# Minibinder variants against a YjgF-like protein

The target was a YjgF-like protein from Dothideomycetes.

Target sequence: MLASRRAARTASRLTPTPAVHFAKVPLTLRTPSIAPQARTMTEIKLISTPKAAQPVAPYSQAVQAGSHIFVSGQIPADAKGTLVEGTIAEKTTVCCEGMKSILEAAGSSLARVVKVTVFLTSMDNFAEMNSVYEKYFGETKPARSCVAVHELPKGVPVELECIALSGSG

Starting binder: MSLLDQFYFLLGKTKDIDEKEMLAIFRDVADAKKQGDERILLETMLKYAKYMEREMKDPEQKEAARELIRKIEEELRRVQ

Computed backbone of the complex, before any changes:
Amino acid sequence: MLASRRAARTASRLTPTPAVHFAKVPLTLRTPSIAPQARTMTEIKLISTPKAAQPVAPYSQAVQAGSHIFVSGQIPADAKGTLVEGTIAEKTTVCCEGMKSILEAAGSSLARVVKVTVFLTSMDNFAEMNSVYEKYFGETKPARSCVAVHELPKGVPVELECIALSGSG
Amino acid sequence: MSLLDQFYFLLGKTKDIDEKEMLAIFRDVADAKKQGDERILLETMLKYAKYMEREMKDPEQKEAARELIRKIEEELRRVQ
Repeated sequence: MLASRRAARTASRLTPTPAVHFAKVPLTLRTPSIAPQARTMTEIKLISTPKAAQPVAPYSQAVQAGSHIFVSGQIPADAKGTLVEGTIAEKTTVCCEGMKSILEAAGSSLARVVKVTVFLTSMDNFAEMNSVYEKYFGETKPARSCVAVHELPKGVPVELECIALSGSG
Repeated sequence: MSLLDQFYFLLGKTKDIDEKEMLAIFRDVADAKKQGDERILLETMLKYAKYMEREMKDPEQKEAARELIRKIEEELRRVQ
């Protein structure tokens, strides 16, 4: 069992009365003499940067869990949270730049992305989205799903999320 | 695959057009599409397919651009 944190038990139970008789039976369950260092708890780190749109609900821009970074869906909003007007290509560009900024704040990069999910509100937008996507991911070619959904937050037509490896590539 | 889709795929493949110019091309094509006149869209695509052919350095991409140009010109003749 991994114990990440154990607040000290209440020491306030002390009474000045005679010693506790339990000291005669040390039934402490001990791990064998194997080093606990053979186990490493997966660390969870919340990632934030002012260079991407700030969360307006209970989520992080990204979460690092050990060797993997999970980036929240990027809608086409600038760092101030203002929705970007324009073409699907311009909106996709903003999503990719937000993702890039978040990954860089985590000490990673777009080159370390291993999975992308693209959400569209219509597959009519696929080719235009994909032409921009090619500029960002055409070399590394991470795993991808692309689906059309009924609605996205704030009525945007495109949203991207990704999973990346931690560390510099 | 539509001619517009083929146009977008070619534009996405080239490295010889910078991102600002690419986004300007997307905006012009979107504006032409919004007018709802197939001829205007085809003429806009033709203008930029010719531009791509001139700027591209990769022979395979240049040939793909020439083929796209031929297809657009054929379609323009049909929609007179």

Nothing was measured at the bench; all structures and effects on binding were model predictions.

## The binder's helices 1 and 2

The first variant, Y8R+F26I, replaced an aromatic residue on each of helices 1 and 2. Neither had assignable contacts, because the model could not reliably place the starting binder, then the current lead. Per the model, the pair probably impaired recognition of the target. The variant's placement was also uncertain, so contacts offered no explanation.

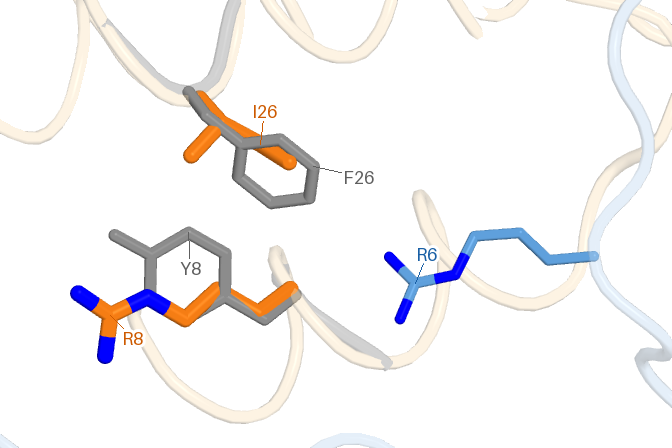
Y8R+F26I near target R6, with the old binder laid onto the new pose, old side chains gray, new ones orange and target residues blue. The close-ups each come from a single predicted structure, whose polar contacts are dashed; the text counts only contacts that most of the models share.

L11R+L23F exchanged a helix 1 leucine for a positive charge and a helix 2 leucine for an aromatic ring. The call was that predicted binding went down. No dependable pose emerged to show which change was responsible.

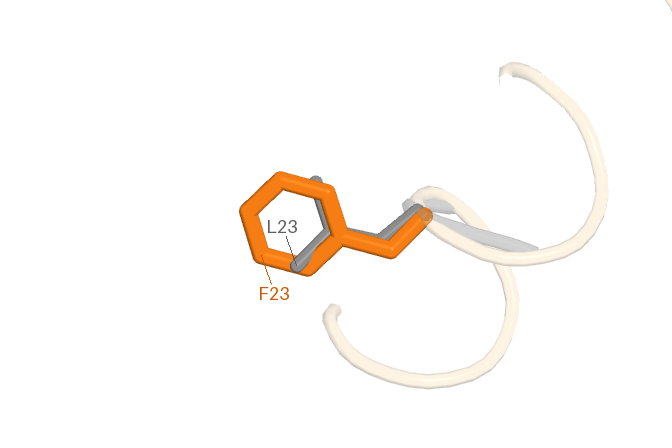
L23F, with the old binder laid onto the new pose and no target residue near enough to draw.

D5M+K13Y swapped two charged helix 1 residues for more hydrophobic ones. It left the binder's modelled hold looser than the current lead's. The docking stayed unresolved, and so did the cause.

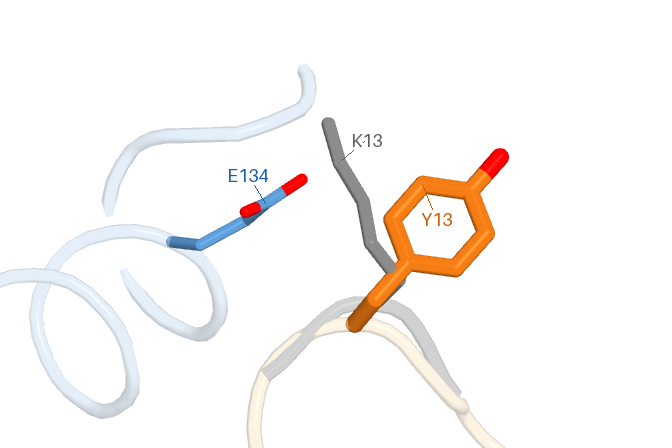
K13Y beside target E134.

F9M+K13R, also on helix 1, traded a ring for a flexible chain and kept the positive charge at 13. The model flagged it as probably looser than the current lead. There were again no trustworthy contacts to interpret.

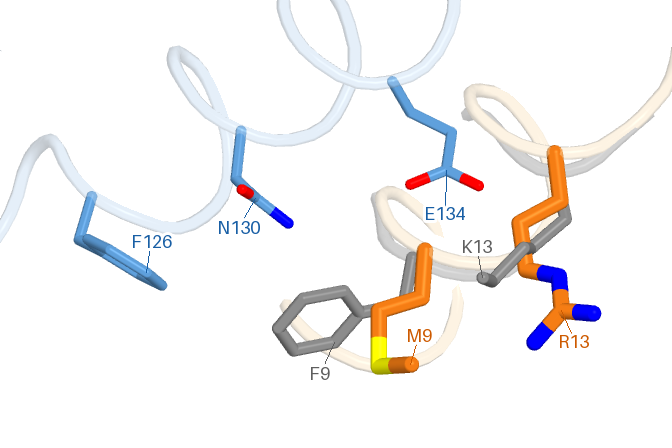
F9M+K13R with target F126, N130 and E134.

L11D+G12L put an acid and a bulky hydrophobic residue side by side on helix 1. Following these changes, the target was expected to be bound less well than by the current lead. The binder found no settled position that might explain why.

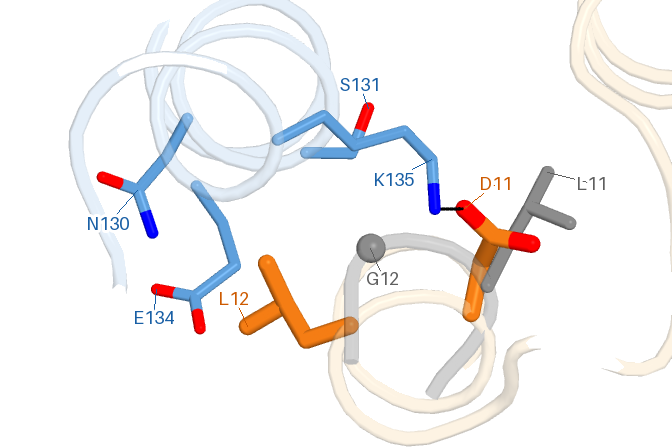
L11D+G12L with target N130, S131, E134 and K135.

Y8R+G12K added two positive charges a turn apart on helix 1. According to the model, this probably weakened recognition of the target. The pose remained unclear, and although both Y8R variants had lost ground, neither isolated the arginine.

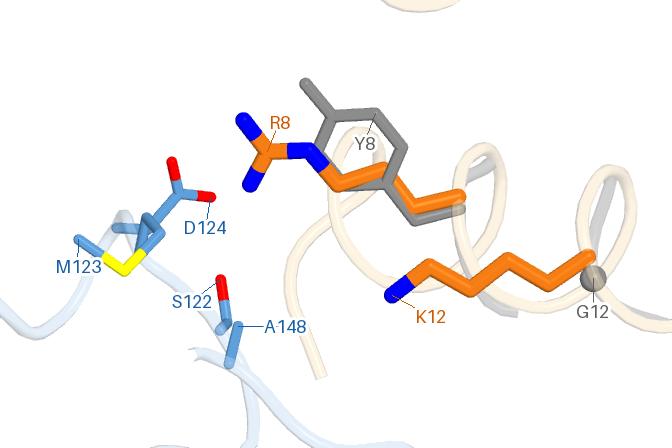
Y8R+G12K near target S122, M123, D124 and A148, with the old binder overlaid on the new pose.

L11W+F26V enlarged a hydrophobic side chain on helix 1 and shrank one on helix 2. The computed verdict was that binding fell. Without a reliable placement, the two size changes could not be judged separately.

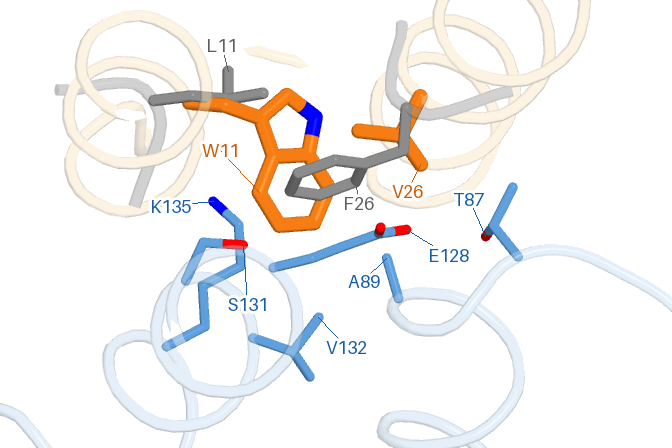
L11W+F26V with target T87, A89, E128, S131, V132 and K135.

G12I+F26Y gave helix 1 a branched side chain and added a hydroxyl to the helix 2 ring. The predicted grip came out looser than the current lead's. The model was still unsure where the binder sat.

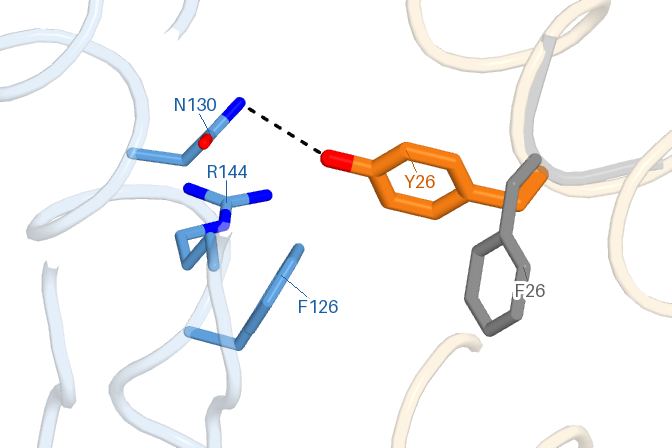
F26Y near target F126, N130 and R144, with the old binder overlaid on the new pose.

L11I+L23F revisited the phenylalanine on helix 2, now with a conservative swap on helix 1. The prediction marked it as probably indistinguishable from the current lead, and it was not kept. It did have a defined pose: binder I11 made a backbone hydrogen bond to target K135, and binder F23 rested on target A89, E90 and T93. Since L11R+L23F differed only at 11, that position appeared to suit an aliphatic residue better than arginine.

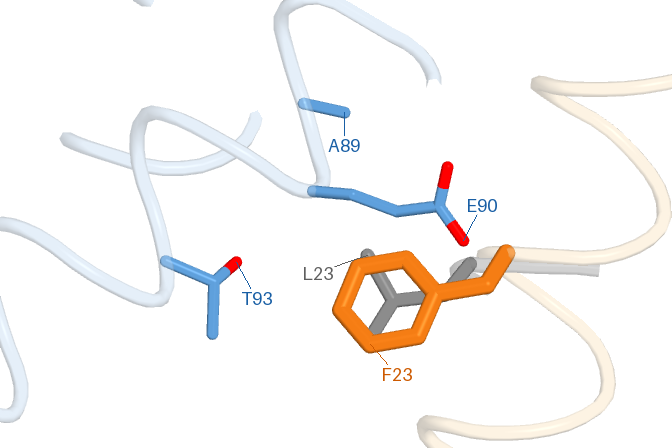
L23F with target A89, E90 and T93.

G12N+M22K put an amide on helix 1 and a charge in place of a helix 2 methionine. With this pair, the target was predicted to be bound worse than by the current lead, still the starting binder. No clear pose accounted for the loss.

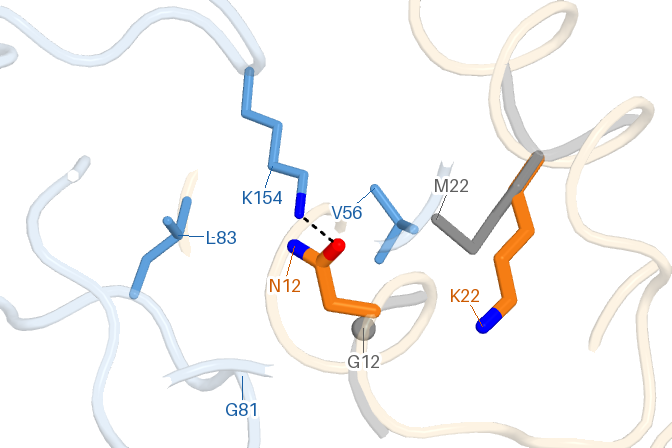
G12N+M22K near target V56, G81, L83 and K154, with the old binder overlaid on the new pose.

## The connecting loop and helix 2

D18P+F26H replaced an aspartate in the binder's loop with proline and made the helix 2 ring polar. Neither old residue had established contacts. Per the model, the pair probably enhanced recognition of the target by a large margin, and it became the current lead.

Binder H26 lay against target A89 and E128 and hydrogen-bonded to target S131, while binder P18 made no lasting contact. Proline restricts the backbone, so it may have helped by shaping the loop just before helix 2. The histidine's contacts may also have mattered, but neither change was tried alone.

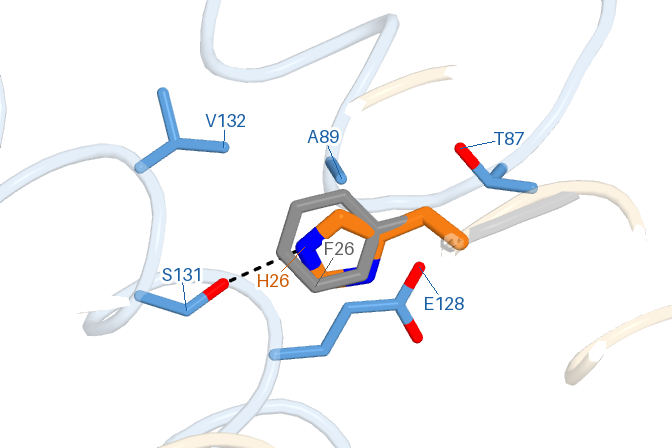
F26H with target T87, A89, E128, S131 and V132.

E19I+D28E altered two acids on helix 2. Binder E19 had hydrogen-bonded to target Y136 but sat near the like charge of target E97; binder D28 had no consistent partner. The call was that predicted binding went up, and both changes were carried forward.

Binder I19 nestled against target K135 and Y136, whereas binder E28 still lacked a steady contact. Nearby, binder I17 gained a backbone hydrogen bond to target K135, and binder M22 and L23 picked up packing with target S131 and T93, respectively. Trading charge repulsion for hydrophobic packing plausibly outweighed the lost hydrogen bond, though a contribution from the helix-friendly glutamate at 28 could not be excluded.

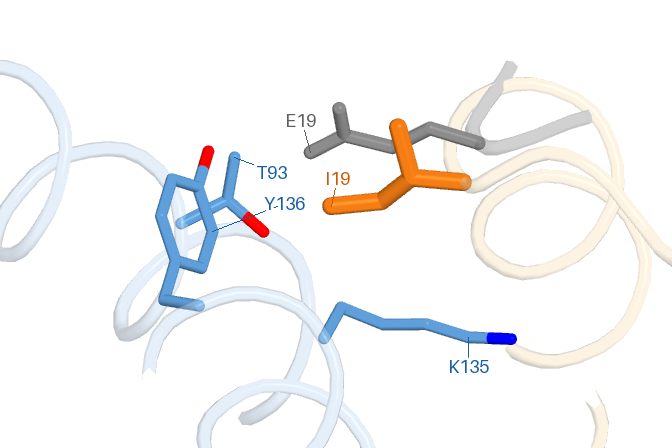
E19I with target T93, K135 and Y136.

## Side chains facing the target's helices

L11A+L23K shortened one leucine and replaced another with a charge. Binder L11 had only grazed target K135, while binder L23 had covered target A89, E90 and T93. The pair left the modelled hold far looser than the current lead's and was dropped.

The binder could no longer be placed with confidence. Lysine might seem a match for target E90, but this patch may have needed leucine's nonpolar bulk more. Alanine at 11 could equally have removed support for helix 1.

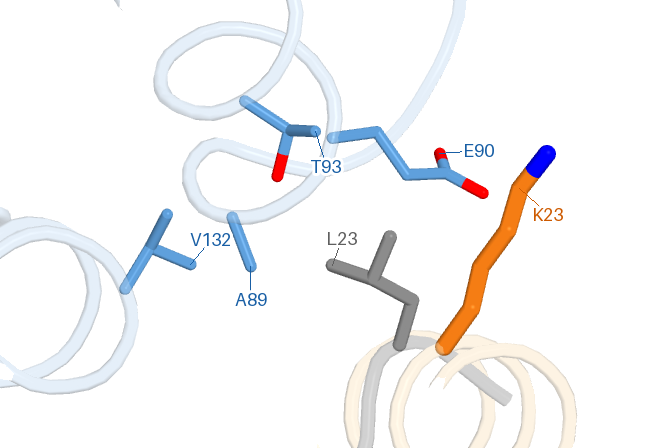
L23K with target A89, E90, T93 and V132.

F9L+H26F trimmed a helix 1 side chain and restored the original ring on helix 2. Binder F9 had just brushed target N130; binder H26 had touched target A89 and E128 and hydrogen-bonded to target S131. The model flagged the variant as probably tighter than the current lead, which it replaced.

Binder L9 fitted against target A127 and N130, binder F26 met target A89 and S131, and binder L11 gained a backbone hydrogen bond to target K135. The smaller leucine may have let helix 1 seat better, although the credit could not be divided. The histidine's hydrogen bond was evidently dispensable in this setting.

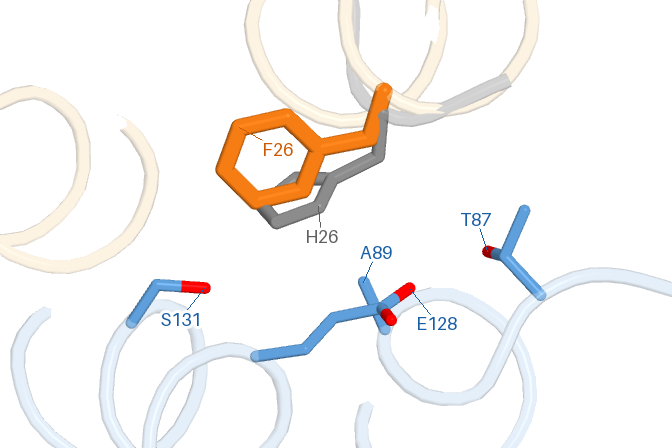
H26F with target T87, A89, E128 and S131.

L9W+I19F put aromatic rings at two aliphatic positions. Binder L9 had contacted target A127 and N130, and binder I19 had contacted target K135 and Y136. After these changes, the target was expected to be bound far worse than by the current lead, which stayed in place.

Binder W9 found no stable contact, while binder F19 reached target T93 as well as K135 and Y136. Binder G12 gained a backbone hydrogen bond to target K135, and binder F26 reached target E128. However, binder I17 lost its backbone bond to target K135, and binder M22 came away from target S131 and V132. The added bulk seemed to have shifted the binder out of a closer fit, though either ring could have been the cause.

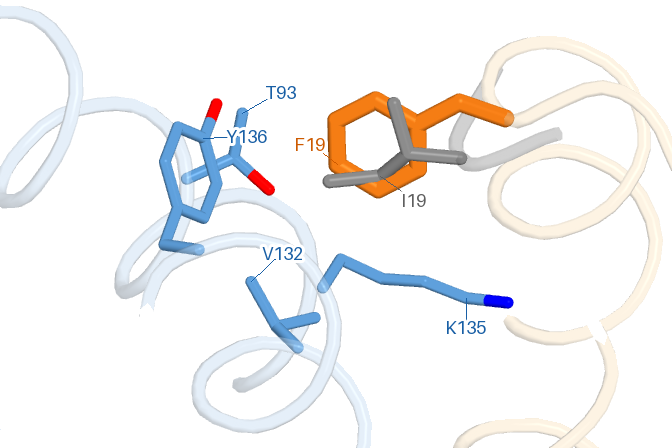
I19F with target T93, V132, K135 and Y136.

## The whole interface

The best design carried F9L+D18P+E19I+D28E, with position 26 back to phenylalanine. It had a confidently modelled interface and was predicted to bind far better than the start.

Final binder: MSLLDQFYLLLGKTKDIPIKEMLAIFREVADAKKQGDERILLETMLKYAKYMEREMKDPEQKEAARELIRKIEEELRRVQ

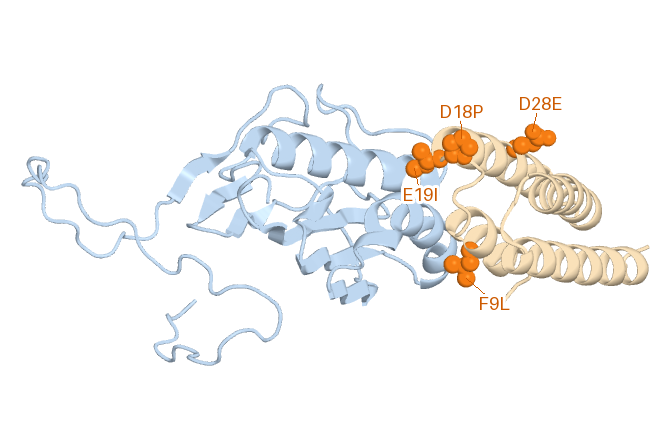
The final complex, with the target pale blue, the binder pale orange and side chains that differ from the start as orange spheres.

The predictions favored a hydrophobic binder face laid across the target's helices. That meant medium-sized aliphatic side chains at 9 (against target A127 and N130), 19 (target K135 and Y136) and 23 (target A89, E90 and T93). Methionine at 22 covered target S131, V132 and K135, and a ring at 26 met target A89 and S131.

Polar contacts completed the favored interface. Binder L11, T14 and I17 made backbone hydrogen bonds to target K135, with proline at 18 perhaps steadying the loop. Binder Y8 hydrogen-bonded to target E128, and the basic binder residues K13, K15 and R27 formed salt bridges with target E134, E139 and E90, respectively.

As far as paired changes could show, the predictions favored keeping glycine at binder position 12 and leucine or isoleucine at 11. They argued against charges at 11, 19, 22 and 23, and against large rings at 9 and 19 together.